Antibody changes at an isoleucine site on a DUF2299 protein

An isoleucine on a strand of the target, a DUF2299 domain-containing protein from Ignisphaera, sat against the light chain of the starting antibody Fv. None of these binders was made or assayed, so structures and outcomes alike were predictions.

Target: MFEEEFIGVEWVKKVEELLKGFGARFEAEESVRIHVGDVIVEVSESGGGFAIALSIEIPKSLSLEDVDRCANAYRDMLKLLVKSGTEPSYELDTSIGYTFLRATIELKDVSEVLDLLRKMLS

Starting Fv: VH: QVQLQQSGAELVKPGASVKLSCKASGYIFTYGTFQWVKQRPGQGLEWIGEIFIGSGRRNYNQKFKGKATLTVDTSSSTAYMQLSSLTSEDSAVYYCANATPDSMYWGQGTTLTVSS VL: DVVMTQTPLSLPVSLGDQASISCRSSQSPLDSPGDNNVHWYLQKPGQSPKLLIYKVSIRASGVPDRFSGSGSGTDFTLKISRVEAEDLGVYFCSQRSHSRITFGGGTKLEIK

Structure prediction before any mutation:
Amino acid sequence: MFEEEFIGVEWVKKVEELLKGFGARFEAEESVRIHVGDVIVEVSESGGGFAIALSIEIPKSLSLEDVDRCANAYRDMLKLLVKSGTEPSYELDTSIGYTFLRATIELKDVSEVLDLLRKMLS
Amino acid sequence: QVQLQQSGAELVKPGASVKLSCKASGYIFTYGTFQWVKQRPGQGLEWIGEIFIGSGRRNYNQKFKGKATLTVDTSSSTAYMQLSSLTSEDSAVYYCANATPDSMYWGQGTTLTVSS
Amino acid sequence: DVVMTQTPLSLPVSLGDQASISCRSSQSPLDSPGDNNVHWYLQKPGQSPKLLIYKVSIRASGVPDRFSGSGSGTDFTLKISRVEAEDLGVYFCSQRSHSRITFGGGTKLEIK
């Protein structure tokens, strides 16, 4: 199996190096998805710069277990945002069978991405 | 009562670009996704990608990165897909679909023919 | 990507028969948190696809109760308890995981 995503964008390699230093769980392709419990933190290109999006799933059908899981996920999202020191924009992204609450932070360059990730993951 | 009206059939030459449209009516164009699907004659469905109306976030099938570009224009309630560097392999019917958590509505399809 | 393998490719039936269509994923199609985002569609001749079943087993609005979905892990099944003429066409499954959607290859339900 060839590693085609490693032939790709230089910023992905820089983010991967940082994440390996933290021992983070992630997947890297054209974007980088970082798993912090049930929070998904994704770094992607956006409008000539970058975006970091924090996402948690809001289940359509709720059980008592879902309530605890959602509360924990939202708490973890808020902790990451506090560490980042930023004001995100919030959106609900919905598709068939799911809804995600996303908190998105727009950034100008990869240096800002790395700085913000260091804050959130520390 | 969501209705999706896709743009008309296209006949284009290899190497050109085309922009297909998908106009929505019958709901408020504020959340959900638009998804795009390719179907070659006599073949199955192939997911191209999606765009979330609320965030503008896009997800693409790896095969279509660099080929397809998805946008939305909320003022006209229209989703767009641009296909670039067309080849005969891009000849297909292209569907748009609007998806919400429990509903999915499909356009009628647009036939694209790429011929020299 | 997660590959969805549908069987059979063609399913000839008589009206009134039960029909069963299988879809197998190459790996578990779970997103976080762990609900299966496996969906079923019907494309009638000359028409766009239509959603039948979402999240394995939930019927979309207006879908008759003779359609049912089941499954877990990597194995998913669509059943039609009594096939009617309006059920003929090509059935597709799909899955969503890791921000990607893939479709099965399709199953043509046709009269013997």

H: and L: mark the binder's heavy and light chains, each numbered sequentially. Unprefixed residues, like that isoleucine, I96, are the target's. Each step began from the best design so far and was compared with it, and only improvements were carried forward.

1. H:A99I and H:P101G changed CDR-H3, where the alanine had grazed T94, S95 and I96, and the proline had rested on T94 and hydrogen-bonded to G97, backbone to backbone. Taken together, they appeared to disfavor predicted binding strongly. No reliable pose emerged. Crowding by isoleucine or added flexibility from glycine might have been responsible.

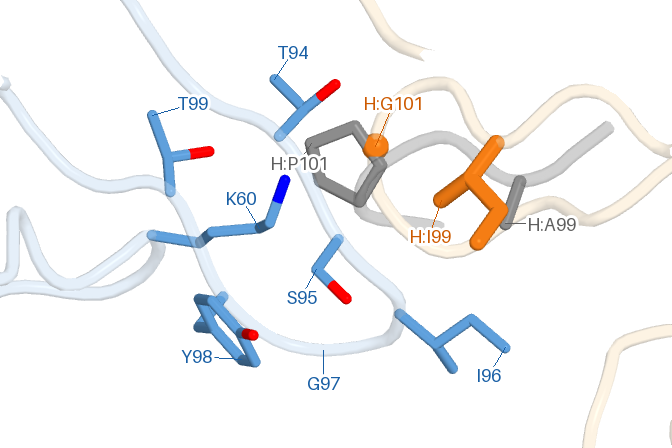
H:A99I and H:P101G near T94 to G97, with old side chains gray, new ones orange and target residues blue. In every panel, a dashed line is a polar contact in that particular model; the text goes by what most predictions agree on, which may be fewer bonds.

2. H:P101S and H:D102M replaced the same proline and the aspartate salt-bridged to K60. Predicted affinity for this variant went down sharply. Its placement was uncertain, but methionine could not have kept the charge pair, a plausible cost.

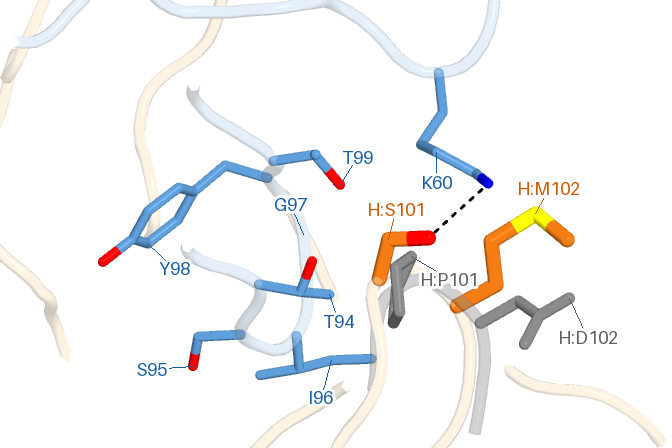
H:P101S and H:D102M beside K60, T94 and G97.

3. H:S55D altered a CDR-H2 serine that touched E91 and hydrogen-bonded to D93, and L:P33L a CDR-L1 proline without lasting contacts. Through these changes, modelled affinity fell steeply. The pose was unresolved, perhaps because aspartate brought negative charge between acidic neighbors.

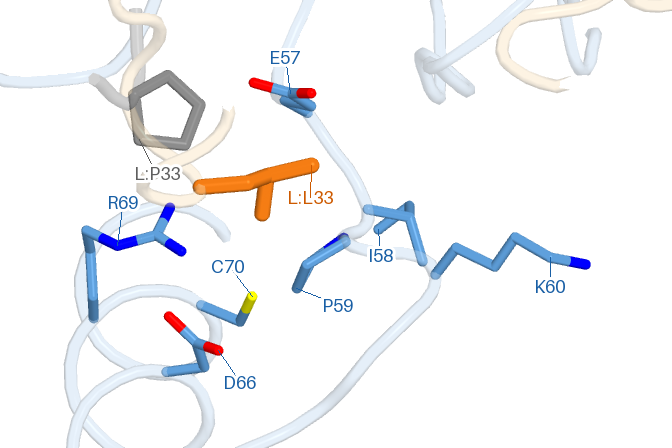
L:P33L, laid onto the earlier pose, near E57, P59 and K60.

4. H:T100V came with L:N37A and L:S99G. The CDR-H3 threonine had bonded to I96 through the backbone, the CDR-L1 asparagine had brushed I96 and G97, and the CDR-L3 serine had hydrogen-bonded to R33. As I read the prediction, this was a non-event for binding. Valine kept the backbone bond while the light-chain contacts faded, suggesting that these polar groups contributed little here.

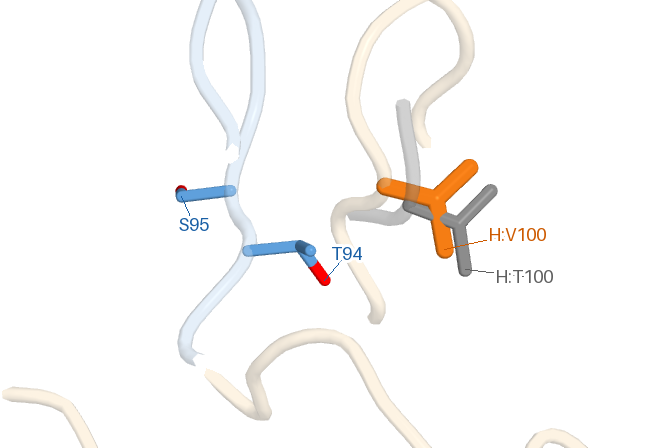
H:T100V beside T94 and S95.

5. L:H98Y replaced a CDR-L3 histidine that scarcely reached R33. Taken on its own, it appeared to favor binding in the model, and it was kept. Tyrosine lay against R33 and I40 and hydrogen-bonded to R102. Its longer reach probably outweighed the loss of hydrogen bonds from L:R96 to Y98 and from L:S99 to R33.

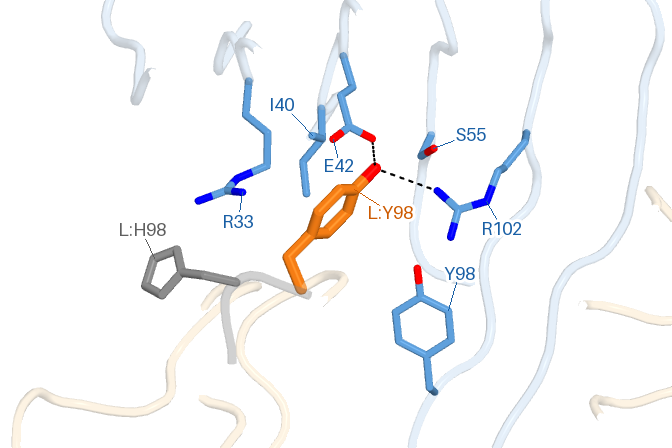
L:H98Y among R33, I40 and R102.

6. H:F52L, L:S32L and L:D35L introduced leucines. The CDR-H2 phenylalanine had covered D93, T94 and Y98, while both CDR-L1 residues lay near E57, the aspartate sharing its charge. Predicted affinity went down. L:L32 gained packing that included I40 and F100, but H:L52 held only D93, and H:S55 and H:R57 switched their polar bonds to E91. Losing the ring may have cost more than the new packing returned.

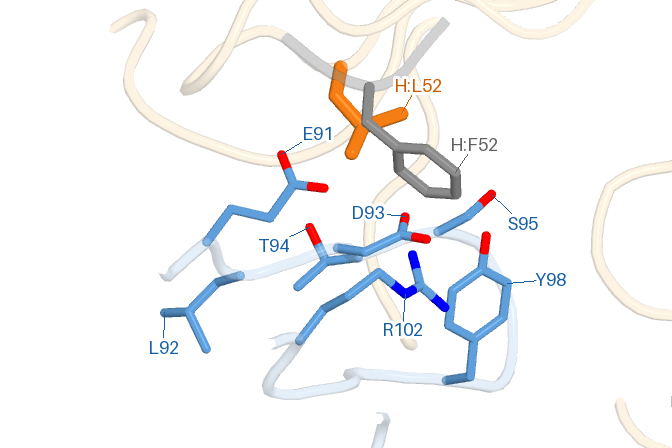
H:F52L beside D93, T94 and Y98.

7. H:T100S trimmed the threonine backbone-bonded to I96, and L:R96K replaced a CDR-L3 arginine resting on Y98. With the binder so modified, computed affinity fell. The backbone bond survived and lysine added a hydrogen bond to Y98, though H:R57 no longer leaned on R102. These contacts did not clearly explain the decline.

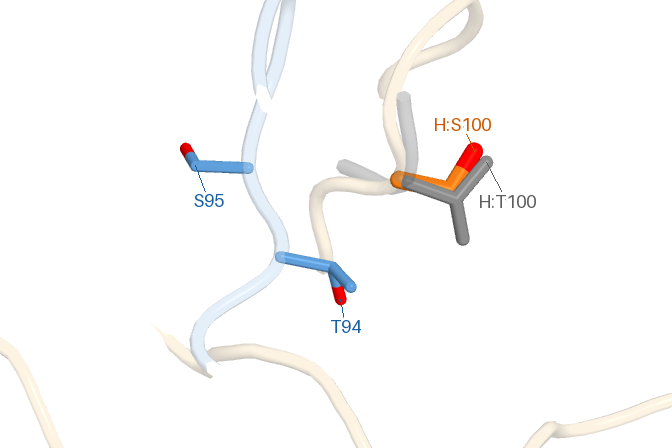
H:T100S next to T94 and S95.

8. H:T33R, H:G54L and L:S32G changed a CDR-H1 threonine lying against S95, a CDR-H2 glycine with no regular partner, and the serine skimming E57. To my eye, the prediction was a large loss for binding. No dependable complex resulted; arginine may have been too bulky beside S95, although its effect was not isolated.

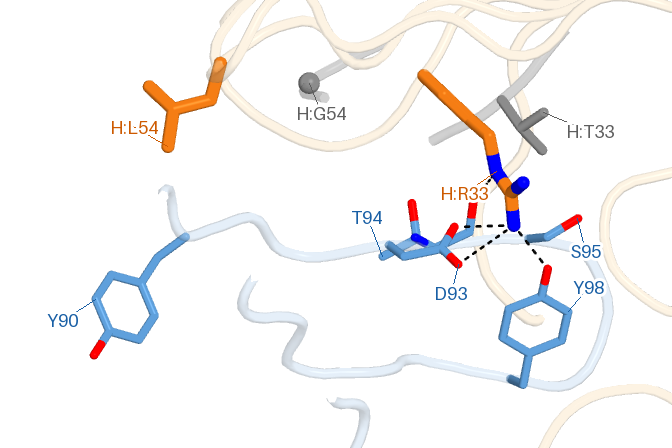
H:T33R and H:G54L near Y90, D93 and S95.

9. L:D35T, L:H39F and L:R96K replaced the aspartate near E57, a CDR-L1 histidine against I96, and the arginine on Y98. As a group, they appeared to disfavor modelled binding. Phenylalanine still met I96 and the light chain gained hydrogen bonds, but H:Q35 lost its bond to S95. That loss might have mattered, as might the lysine shared with step 7.

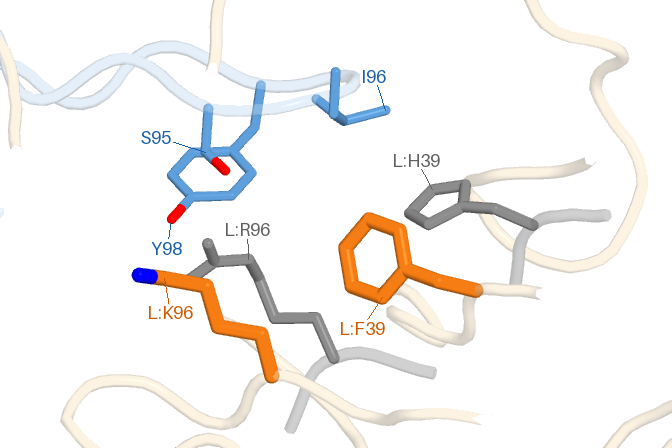
L:R96K and L:H39F around S95, I96 and Y98.

10. H:F52Y added a hydroxyl to the ring covering D93, T94 and Y98. Predicted affinity stayed about the same. The ring kept its packing and gained a hydrogen bond to Y98, while elsewhere new bonds came at the expense of contacts with I40 and E29. The ring itself seemed to be what counted.

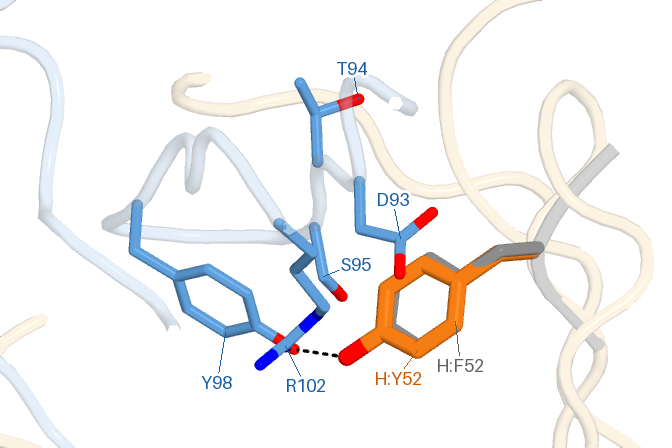
H:F52Y alongside D93, T94 and Y98.

11. L:H39W enlarged the histidine that met I96. Through this change alone, expected affinity fell sharply. The variant could not be placed reliably. With L:L51 and L:Y54 also surrounding I96, there was probably no room for tryptophan.

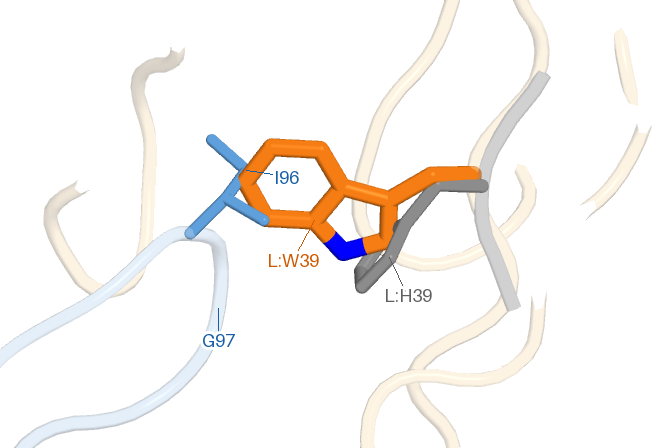
L:H39W, laid onto the earlier pose, beside I96 and G97.

12. H:T33I and H:T100P replaced the threonines that touched S95 and bonded to the I96 backbone. I read the outcome as a heavy loss for predicted binding. No trustworthy pose was found. Proline, constrained and lacking an amide hydrogen, might have disrupted backbone pairing, or isoleucine might have crowded S95.

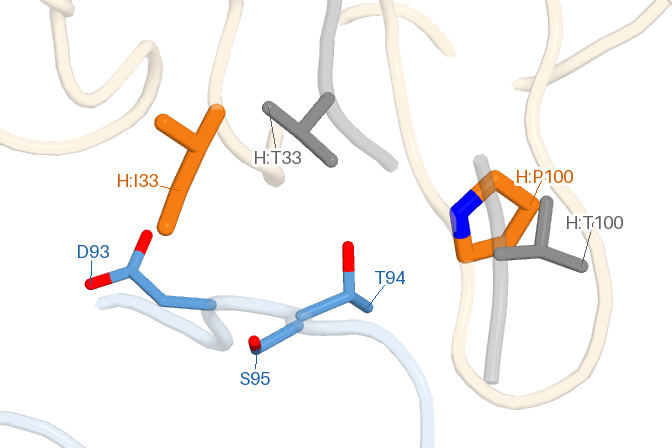
H:T33I and H:T100P near D93, T94 and S95.

13. H:Y31F, H:P101E and L:D35Y changed a CDR-H1 tyrosine on L92 and T94, the proline contacting K60, T94 and G97, and the aspartate near E57. Together they appeared to favor computed binding, and all were kept. Glutamate hydrogen-bonded to T99 and the K60 backbone, while its own backbone bonded to T94, S95 and G97. H:F31 retained L92, and L:Y35 found no stable partner. The new network probably helped, though removing a negative charge near E57 could also have contributed.

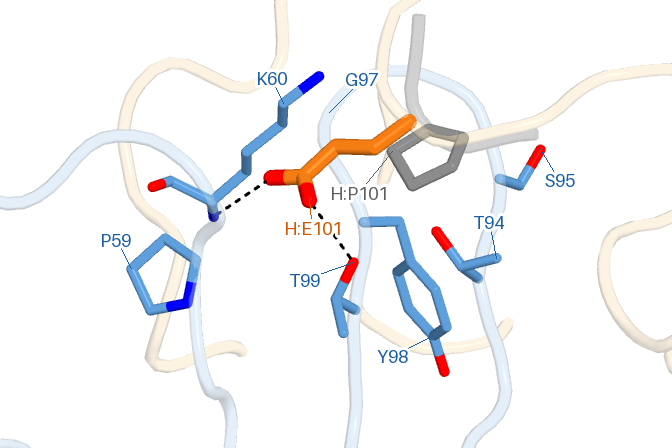
H:P101E among K60, S95, G97 and T99.

14. H:T33L and L:S99Y enlarged the threonine hydrogen-bonded to S95 and a serine now just reaching R33. Predicted affinity dropped steeply. The pose was again uncertain. Leucine offered S95 bulk without a hydroxyl, consistent with steps 8 and 12, but tyrosine could also have interfered.

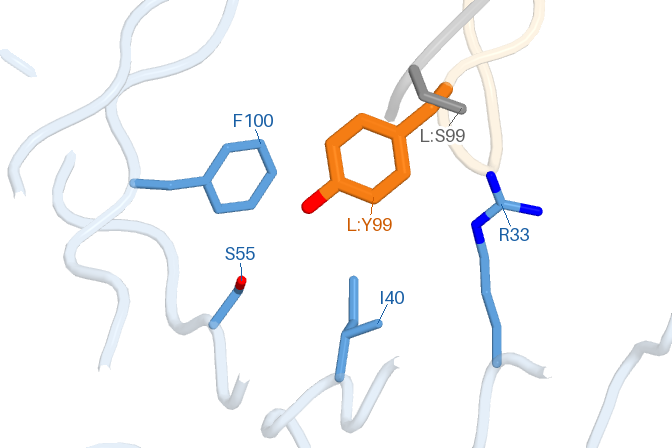
L:S99Y near R33, I40 and F100.

15. H:E50V replaced a CDR-H2 glutamate that only grazed S95. It was the sole modification, and modelled affinity fell a long way. Valine made no lasting contact and the binder shifted, with CDR-H2 engaging E91 as contacts with T94 and S95 were lost. Glutamate had perhaps held neighboring binder side chains in position.

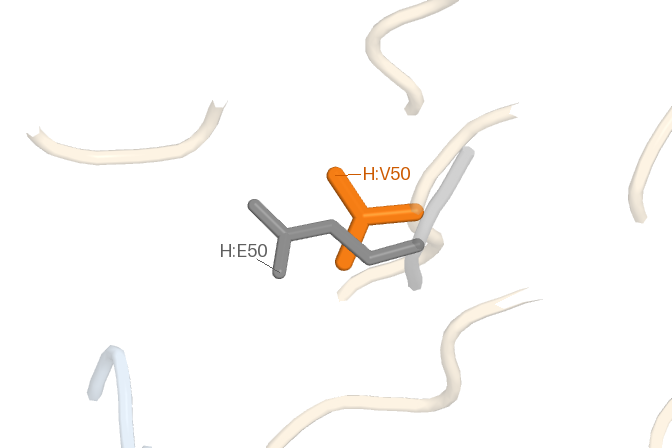
H:E50V, with the old binder laid onto the new pose and no target residue near enough to draw.

16. H:T33S shortened the threonine bonded to S95, and L:G34L replaced a CDR-L1 glycine that brushed E57. The way I saw it, this was a gain for predicted binding, and both were kept. Serine retained the S95 hydrogen bond and paired its backbone with that of T94, while leucine settled against Y98 and F100. Covering those aromatic rings, easing the fit at S95, or both could have explained it.

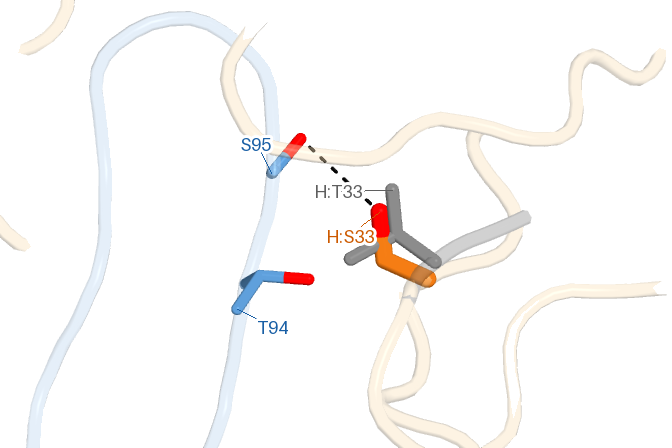
H:T33S beside T94 and S95.

The best design overall carried H:Y31F, H:T33S, H:P101E, L:G34L, L:D35Y and L:H98Y. It was predicted to bind far better than the starting Fv, with a confidently modelled interface.

Final Fv: VH: QVQLQQSGAELVKPGASVKLSCKASGYIFTFGSFQWVKQRPGQGLEWIGEIFIGSGRRNYNQKFKGKATLTVDTSSSTAYMQLSSLTSEDSAVYYCANATEDSMYWGQGTTLTVSS VL: DVVMTQTPLSLPVSLGDQASISCRSSQSPLDSPLYNNVHWYLQKPGQSPKLLIYKVSIRASGVPDRFSGSGSGTDFTLKISRVEAEDLGVYFCSQRSYSRITFGGGTKLEIK

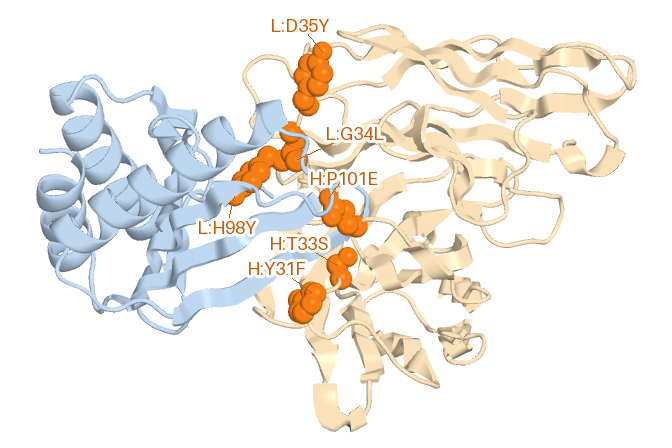
The whole final complex, with the target pale blue, the binder pale orange and side chains differing from the start as orange spheres.

The predictions favored a binder that gripped T94 to G97 with backbone hydrogen bonds and enclosed I96. That grip went with a small hydroxyl side chain at H:33, glutamine at H:35, glutamate at H:50 and H:101, a beta-branched residue at H:100, and aspartate at H:102 facing K60. Around it, they favored an aromatic ring at H:52, tyrosine at L:98 reaching R33, I40 and R102, arginine at L:96, and leucine at L:34 over Y98 and F100. Among the gains, only L:H98Y was isolated.

They argued most directly against tryptophan at L:39 and valine at H:50. On evidence from combined changes, they also discouraged larger residues at H:33, aspartate at H:55 beside E91 and D93, proline at H:100, and giving up the K60 salt bridge.